Q: The target is RNA polymerase subunit sigma-70 from Ignavibacteriota, possibly a single domain of it.

Target sequence: MHEKESQVIEFTILFNKYKKRLYNYAVKMIGDKMTADDVVQDVFIKLFQSMNSIHNKQSIQFWLFKTARNEMLAFFRNTKNKKLYSEAVDLDEIEIQAPDLLSEQIENIELSKIIYNELKLMSLEFQEVFVLREYSGLTYKEISSLLDIDEDLVKSRLYKARQKLIGKISKLVE

Starting minibinder sequence: MRKEVEEALEKTKNFSDRFSPLLEEYQKKNPDFTYSKFVKALDPEDREIFKEFARSVIIILKNLP

In silico complex, binder last:
């Protein structure tokens, strides 16, 4: 009885700590709120079933994001996923709270849509590093570990993603 | 640099309030929506305000840690 209460408390803490960051990752990569919700739900169901098996609590973040990534890769593989071409219509569903600089544009949905419209046109490797860094708050080292690429490649992909966005948005001010 | 970012963030505060109605209406009438086409369709005053917001986004992107 006491052990179950402690486990539920720990789960609730982890759920509240990571749900928004995992949702931001899933929704920005998938482009569909319902599918992103399903991915996040499945990840936390698996967390609850596996909590006693996770030996290093400092790596819970890694486990959560790796599990989410595996769920999304399976989704992409099954659908040959083209992001929903109605994403301009659905972009209100994508704007959610994020724990980074872009989230400080609180209720600035249209600026988030501008960034996302260009971001979703990038290849997945550029899109993913940008989303993990800017919307999910992972460090360069954490992204490096998650994606199994060296930290210099993370930095290079982030730089190129930012330059692509800047280039596209700059055309709007001409 | 810090001041430049602070000014950019301030300039973005009312962007959605001003442009969301205009974007919604434009998208209903224009299935070939792009932001470039939308900006060109704005009257001159709104176009300059939109461009200022876009410049602010560029400043923010250049200063992401």
């Amino acid at each position: 009885m006491h052990e179950k209460e402690s486990q539920v408390i720990e789960f609730t803490i982890l759920f509240n700590k990571y749900k928004k960051r995992l949702y931001n990752y899933a929704v920005k990569m998938i482009g569909d709120k319902m599918t992103a919700d399903d991915v996040v739900q499945d990840v936390f169901i698996k967390l609850f079933q596996s909590m006693n098996s996770i030996h290093n609590k400092q790596s819970i973040q890694f486990w959560l994001f790796k599990t989410a990534r595996n769920e999304m890769l399976a989704f992409f593989r099954n659908t040959k996923n083209k992001k929903l071409y109605s994403e301009a219509v659905d972009l209100d569903e994508i704007e959610i709270q994020a724990p980074d600089l872009l989230s400080e544009q609180i209720e600035n949905i249209e600026l988030s849509k501008i960034i996302y419209n260009e971001l979703k046109l990038m290849s997945l490797e550029f899109q993913e590093v940008f989303v993990l860094r800017e919307y999910s708050g992972l460090t360069y080292k954490e992204i490096s570990s998650l994606l199994d690429i060296d930290e210099d490649l993370v930095k290079s992909r982030l730089y190129k993603a930012r330059q692509k966005l800047i280039g596209k948005i700059s055309k709007l001010v001409e | 640099m810090r001041k430049e970012v602070e000014e950019a963030l301030e300039k973005t505060k009312n962007f959605s309030d001003r442009f969301s109605p205009l974007l919604e209406e434009y998208q209903k009438k224009n299935p070939d929506f792009t932001y470039s086409k939308f900006v060109k369709a704005l009257d001159p005053e709104d176009r300059e305000i939109f461009k200022e917001f876009a410049r602010s986004v560029i400043i923010i992107l250049k200063n992401l840690p």

A: Every structure and binding effect discussed here is computed, and none is measured.

Q: Judge the binder's S36→Q mutant: does binding to the target drop?

A: No, it is predicted to hold steady. The loop serine only grazes target L172, and the longer glutamine grazes K171 and L172. Binder I60 also picks up target I106, but with no overall gain, so the parent, the best design so far, keeps S36.

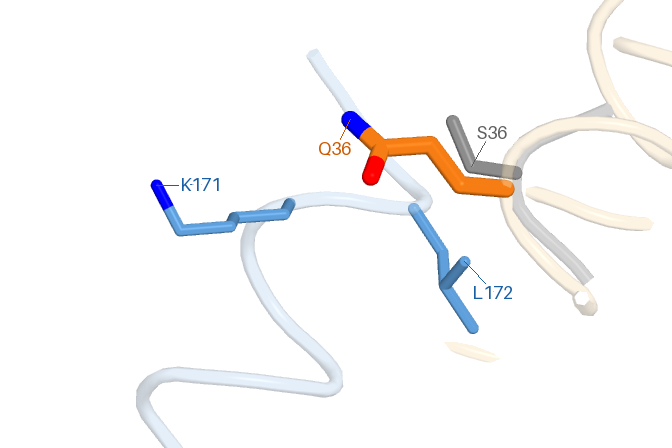
S36→Q beside target K171 and L172, with the old side chain gray, the new one orange and target residues blue. The close-ups each come from a single predicted structure, whose polar contacts are dashed; some don't hold up in repeat predictions, and the text doesn't count them.

Q: Do I60→G and L64→Q together render the binder less effective?

A: Yes, far less effective by prediction, with no reliable bound arrangement. I60, in the third helix, only brushes target Q105, while loop residue L64 rests against target E134 and R162. Glycine may loosen the helix and glutamine may spoil a nonpolar contact, but their effects cannot be separated. Neither is kept.

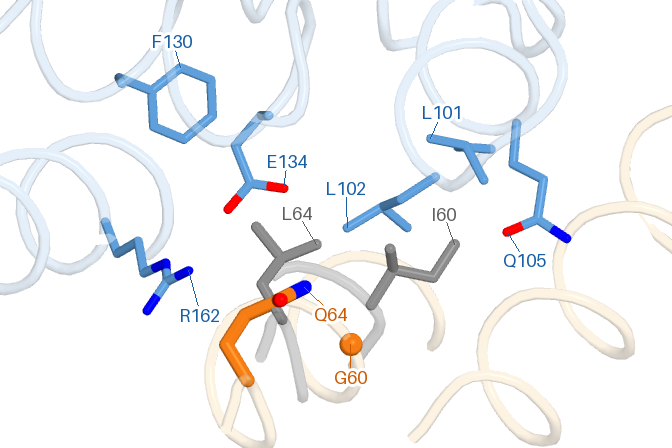
I60→G and L64→Q with target L101, L102, Q105, F130, E134 and R162.

Q: If E25→L and T34→D were made, would you call the result a stronger or weaker binder?

A: Stronger, as modelled. Neither position 25, in the second helix, nor position 34, in a loop, touches the target consistently before or after. Elsewhere, binder S16, V57 and I60 gain packing against target E110, I114 and L111, respectively. The benefit may come indirectly through the binder's fold, and neither swap can be credited alone. This mutant becomes the parent.

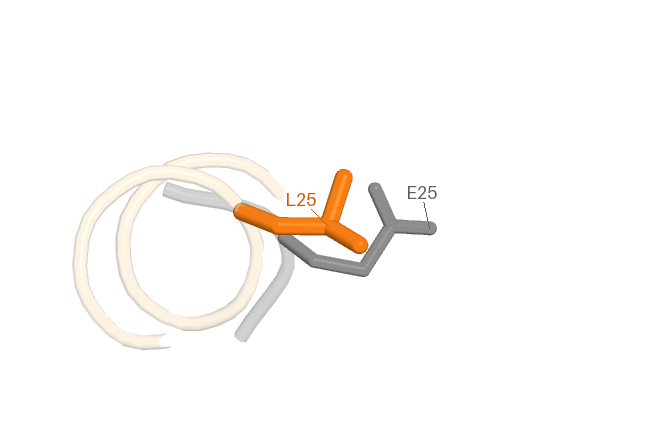
E25→L, with the old binder overlaid on the new pose and no target residue near enough to draw.

Q: If you tried Y35→F, what outcome for binding would you anticipate?

A: A large predicted decline. This loop tyrosine lies against target I114, N117 and L172 and hydrogen-bonds to the I114 backbone. Phenylalanine keeps the packing and adds target K113, but has no hydroxyl to make that bond. Binder S16, S20 and L64 lose contacts too, suggesting that the hydroxyl helps position the whole binder. Y35 stays.

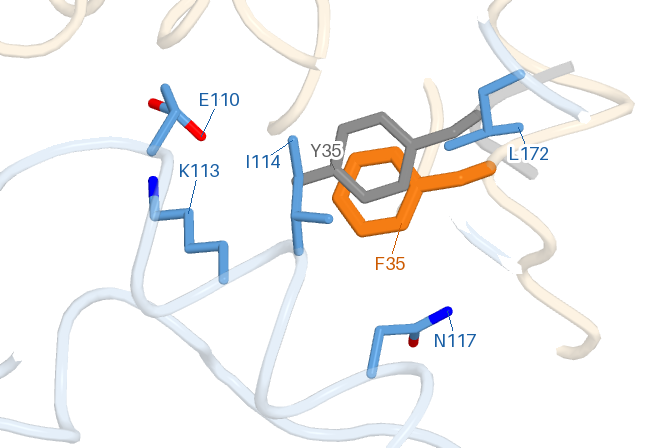
Y35→F among target E110, K113, I114, N117 and L172.

Q: How do F33→V and R55→F together alter the way the binder recognises the target?

A: Predicted recognition worsens sharply, and no dependable complex emerges. R55, in the third helix, leans on target V173, whereas loop residue F33 has no lasting target contact. A rigid ring may be a poor substitute for the flexible arginine, or shrinking F33 may unsettle the fold. Both swaps are dropped.

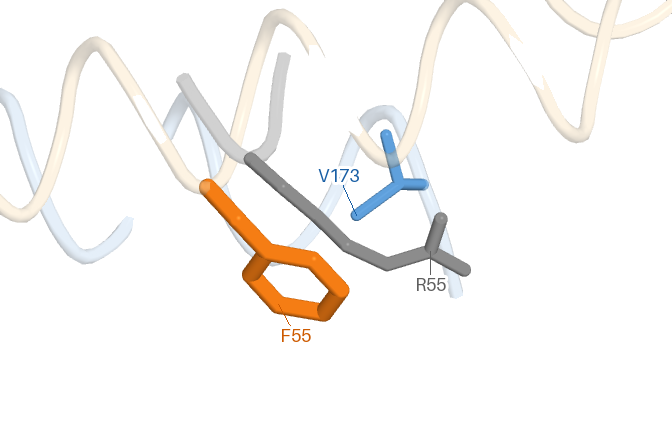
R55→F beside target V173.

Q: Judge the mutant with S16→E and S20→E: does binding drop?

A: Yes, it is predicted to drop steeply. These second-helix serines both hydrogen-bond with target E110, and S16 also bonds to target N108. The glutamates turn to target K113 instead, E16 bonding to its backbone and E20 forming a salt bridge, though E20 also sits near the like-charged target D92. Binder F15, L23 and F53 lose packing. Long acidic side chains probably fit badly beside the acidic E110, and the parent keeps its serines.

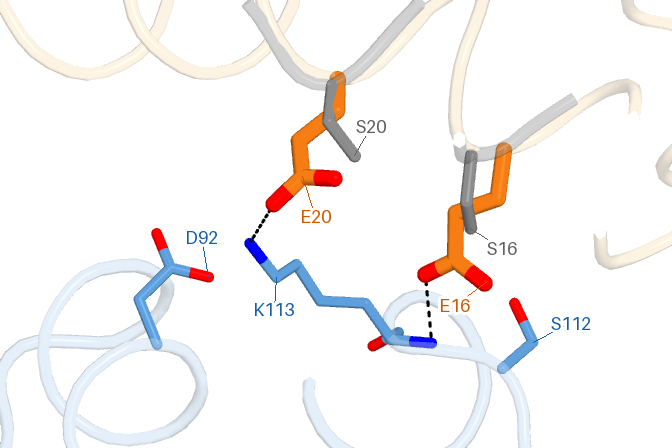
S16→E and S20→E with target D92, S112 and K113, the old binder overlaid on the new pose.

Q: Does L64→M render the binder less effective?

A: Yes, much less effective in the prediction. Methionine retains leucine's contacts with target E134 and R162, but exchanges target F130 for L102 and I106. Although binder L9 gains target Q105, binder L23, V57 and I60 lose packing around target E110, I114 and L111. Leucine's compact, branched shape may seat this end of the binder better, and it is retained.

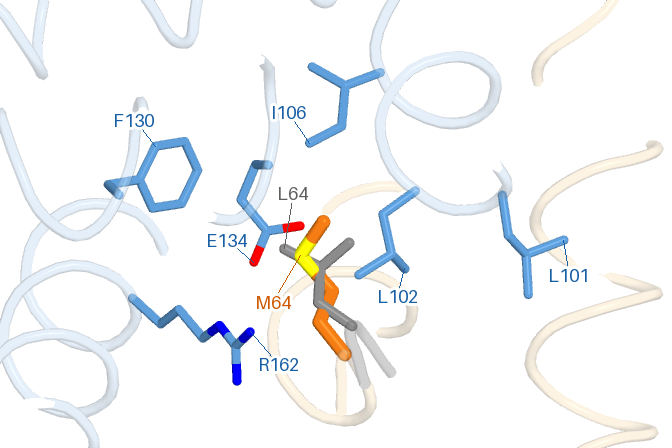
L64→M with target L101, L102, I106, F130, E134 and R162.

Q: If A8→L were made, would you call the result a stronger or weaker binder?

A: Much weaker, by prediction, with no convincing placement on the target. A8 sits in the first helix and has no steady target contact, so the interface does not explain this. Leucine might crowd the binder's own fold. A8 stays.

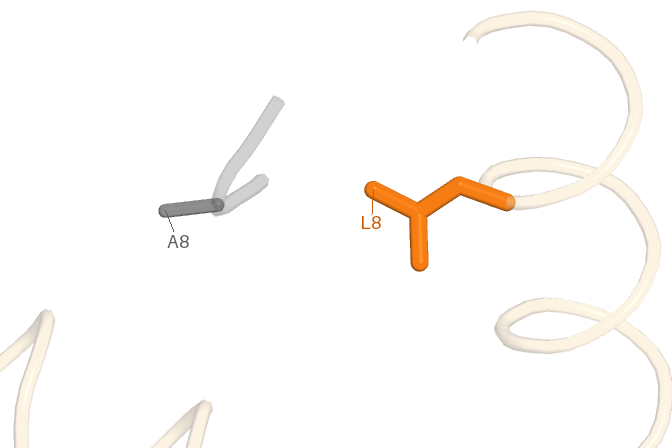
A8→L, with the mutant overlaid on the parent's pose and no target residue near enough to draw.

Q: If you tried Y35→L with F53→L, what outcome would you anticipate?

A: A steep decline in modelled binding. L35 touches target I114, E118 and L172 but cannot make tyrosine's hydrogen bond. In the third helix, F53 spans target E110, L111 and I114, while L53 reaches only L111. Binder L23, Q27 and F33 find new partners as F15, L23 and V57 lose old ones. Smaller side chains seem to let the interface slip, though either swap could be responsible. Neither is adopted.

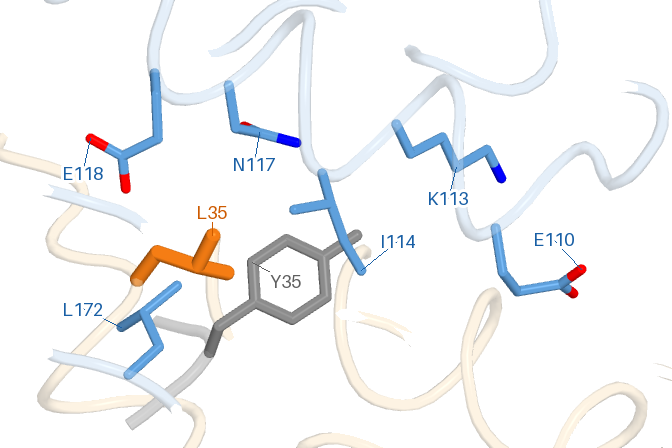
Y35→L with target E110, K113, I114, N117, E118 and L172.

Q: How does L61→M alter the way the binder recognises the target?

A: Recognition is predicted to worsen greatly, leaving no trustworthy bound pose. From the third helix, L61 nestles against target F130, L165 and I166. Methionine is also nonpolar, but it is unbranched and more flexible, so this patch probably selects for shape as well as greasiness. L61 stays.

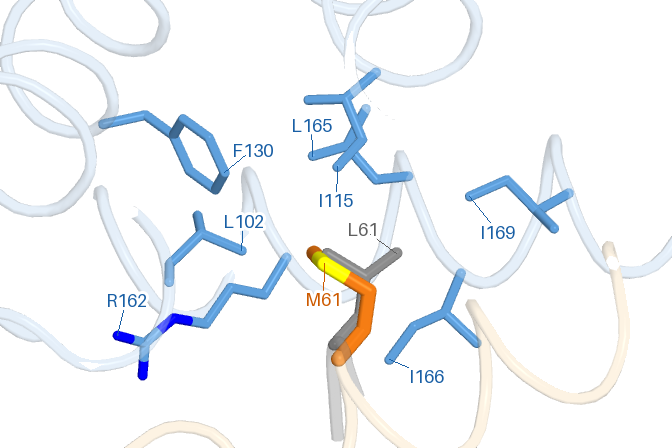
L61→M among target L102, I115, F130, R162, L165, I166 and I169.

Q: Judge the mutant with Q27→Y and F50→M: does binding drop?

A: Yes, the computed drop is large, and the binder finds no reliable placement. Q27, in the second helix, only skims target D92 and K113, while F50, in the third, presses on target L172. Adding a ring at the edge or removing the one against L172 could each be the cause. The parent is unchanged.

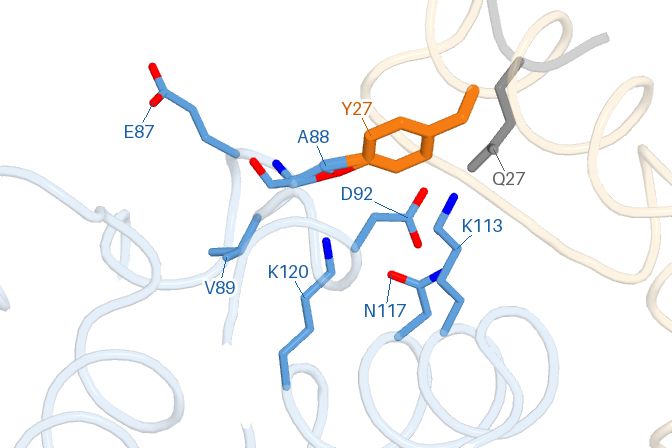
Q27→Y with target E87, A88, V89, D92, K113, N117 and K120.

Q: Does L64→F render the binder less effective?

A: Yes, it is expected to be far less effective, with no credible complex. Leucine fits against target F130, E134 and R162, where a broad, rigid ring may not. Together with the methionine mutant, this suggests that nonpolar character alone is not enough here. L64 remains.

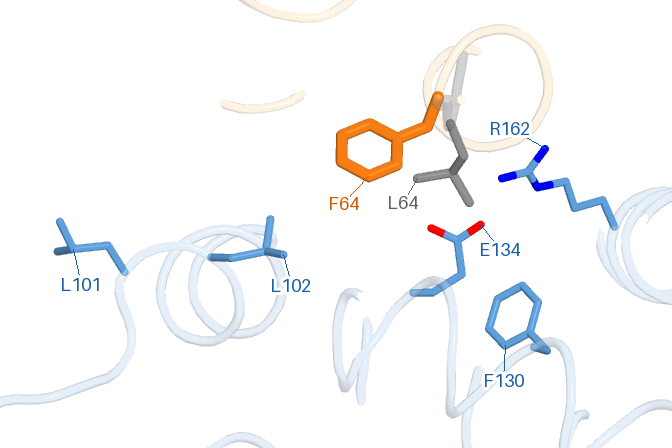
L64→F with target L101, L102, F130, E134 and R162.

Q: If K62→E were made, would you call the result a stronger or weaker binder?

A: Stronger, according to the prediction. This third-helix lysine lies against target I166, which the glutamate only brushes, so the contacts do not account for the gain. Reversing the charge may improve the wider electrostatic match. E62 joins L25 and D34 in the parent.

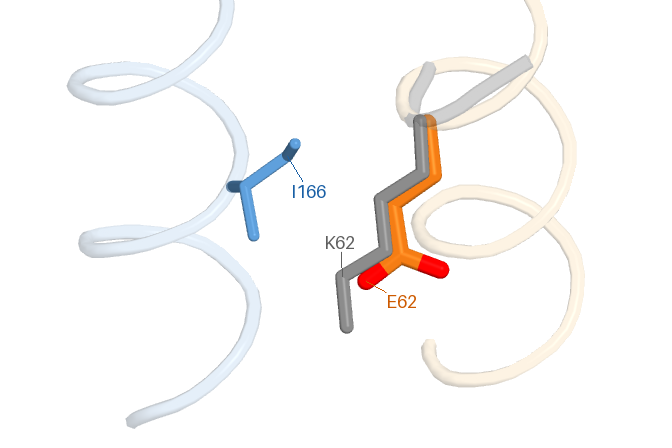
K62→E beside target I166.

Q: If you tried Y35→F on this parent, what outcome would you anticipate?

A: A large predicted decline, as before. The ring packs against target K113, I114, N117 and L172, but the hydrogen bond to the I114 backbone is gone. Binder T12 and S16 also lose their bonds to target N108, and S16 its bond to the target E110 backbone. This supports an anchoring role for the hydroxyl in this pose, and Y35 stays.

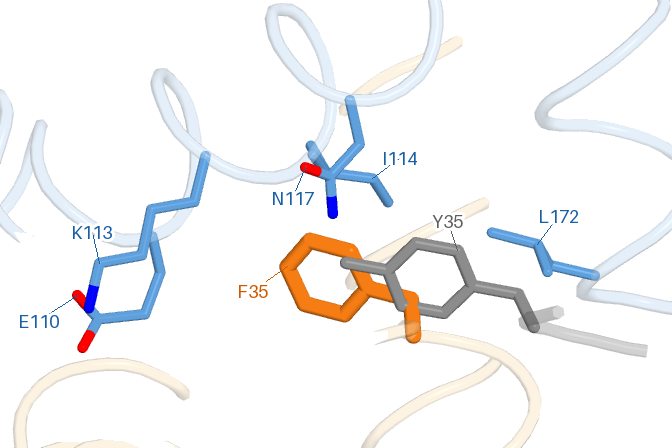
Y35→F with target E110, K113, I114, N117 and L172.

Q: How does S20→K alter the way the binder recognises the target?

A: Modelled recognition worsens a great deal. Serine packs and hydrogen-bonds with target E110. Lysine could in principle pair with that acid, yet only grazes it and target I109, while binder S16 and Y35 lose their bonds to the target backbone. Long side chains of both charges have now fared poorly here, one in a double mutant, so small size may matter more than charge. S20 is kept.

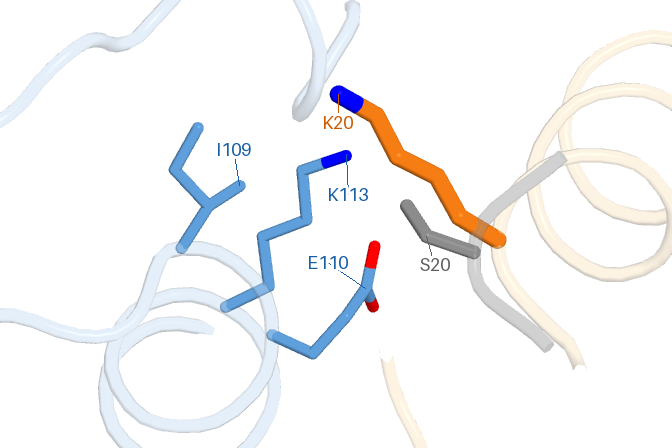
S20→K with target I109, E110 and K113.

Q: Judge the F38→P mutant: does binding drop?

A: No, it is predicted to climb. F38 is a loop residue with no steady target contact, and proline merely skims target E110, but the binder shifts its pose. Binder T12 and S16 give up their bonds to target N108, and F15 leaves target E110. Instead, binder N14 packs against target E134, while F15 meets target I115 and hydrogen-bonds through its backbone to E134. Proline restricts the backbone and may reshape the loop to favor this arrangement. P38 enters the parent.

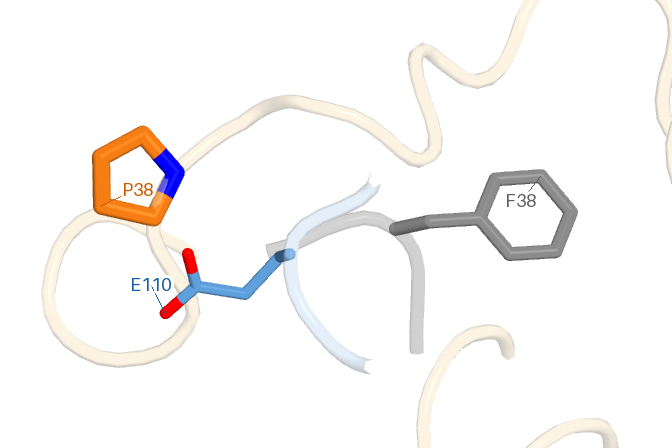
F38→P beside target E110, with the old binder overlaid on the new pose.

Q: Does D43→S render the binder less effective?

A: No, it is predicted to be about equally effective. Neither side chain at this loop position makes lasting contact with the target, which may be why losing the charge matters little. The parent keeps D43.

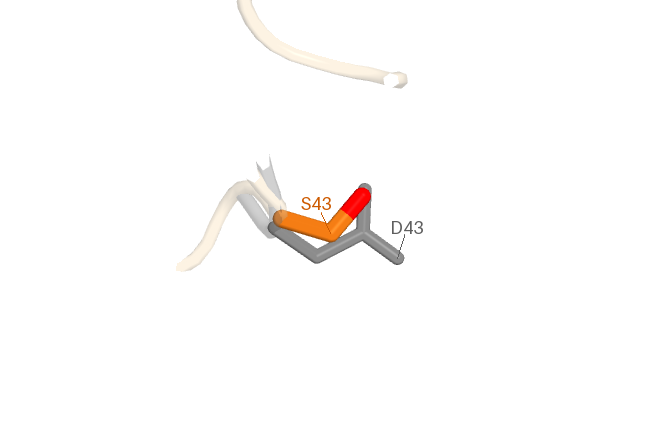
D43→S, with no target residue near enough to draw.

Q: If F53→K and L61→E were made, would you call the result a stronger or weaker binder?

A: Far weaker, as computed, with no dependable bound arrangement. F53 covers target L111, and L61 covers target F130, L165 and I166. Burying charges against these nonpolar surfaces is likely to be costly, though the share of each swap is unknown. Both are discarded.

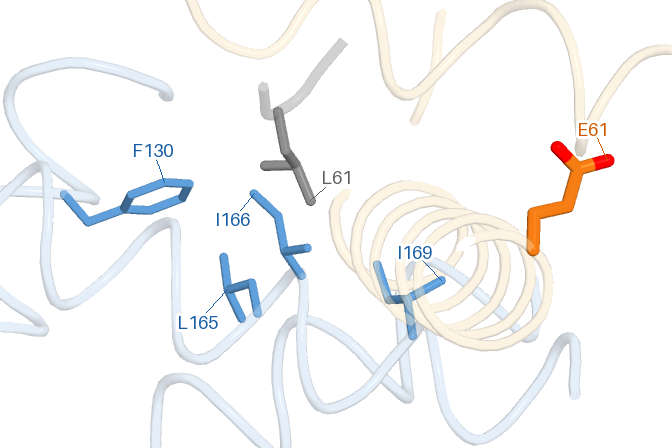
L61→E with target F130, L165, I166 and I169, the mutant overlaid on the parent's pose.

Q: If you tried Y35→W with P38→F, what outcome would you anticipate?

A: A large decline in predicted binding. In the parent, Y35 packs on target I109 and makes a backbone-to-backbone bond with target E110. W35 instead lies on target I114, N117 and L172, and F38 loses proline's light touch on E110. The pose shifts, restoring earlier contacts from binder F15 and S16 to target E110 and N108, while N14 and F15 leave target E134. Removing proline plausibly undoes the newer arrangement, but tryptophan may contribute. The parent stands.

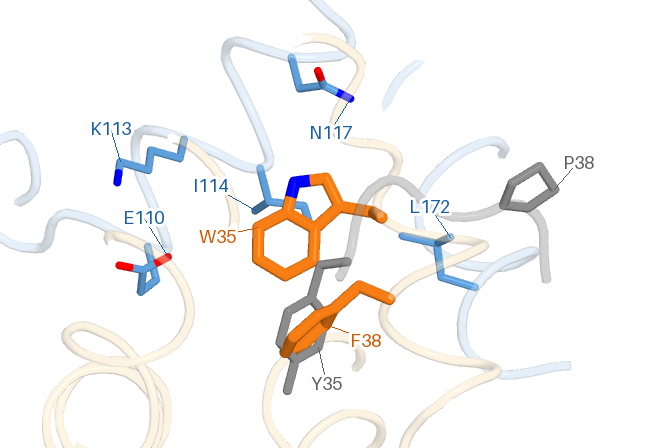
Y35→W and P38→F with target E110, K113, I114, N117 and L172, the old binder overlaid on the new pose.

Q: Which design comes out best overall?

A: The one carrying E25→L, T34→D, F38→P and K62→E. It is predicted to bind far better than the starting design, and its interface is modelled with confidence.

Final sequence: MRKEVEEALEKTKNFSDRFSPLLELYQKKNPDFDYSKPVKALDPEDREIFKEFARSVIIILENLP

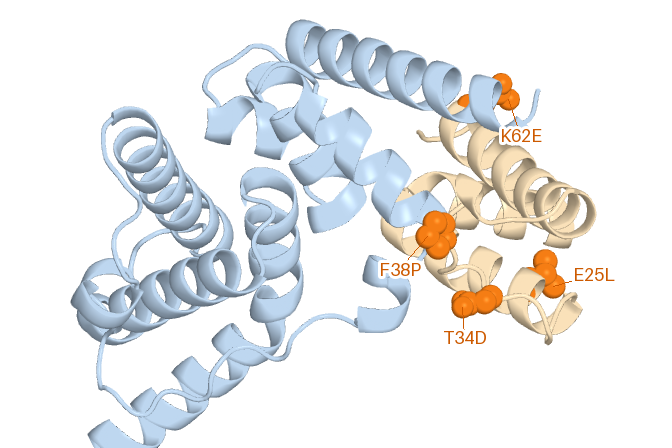
The whole final complex, with the target pale blue, the binder pale orange and side chains that differ from the start as orange spheres.

Q: What does this target want from a binder?

A: The predictions favor a well-shaped nonpolar face on the binder's third helix. F50, F53 and V57 gather around target L111, with F50 also on L172. I58 meets target I169 and S170, and L61 fits against F130, L165 and I166. The long polar side chains of K51 and R55 lie on target V173 and hydrogen-bond to the backbone at the target's end. At the binder's tip, L64 packs on target E134 and R162, and the P65 backbone bonds to target R133, Y140 and R162. Positions 61 and 64 both prefer leucine, even over methionine.

In the final pose, binder N14, F15 and S16 engage target E134, with F15's ring against target I115 and Y135. Binder F19 covers target I106, L23 and Y35 cover target I109, and the Y35 and V39 backbones bond to target E110. Proline is favored at 38 and glutamate at 62, as is the pair L25 and D34, all apparently through indirect effects. Tyrosine at 35 and serine at 20 are also preferred, though the clearest evidence for them comes from the earlier pose.

The predictions argue against charges on the nonpolar face, long charged side chains at 20, extra bulk at 8 or 64, and assuming that one nonpolar residue can stand in for another.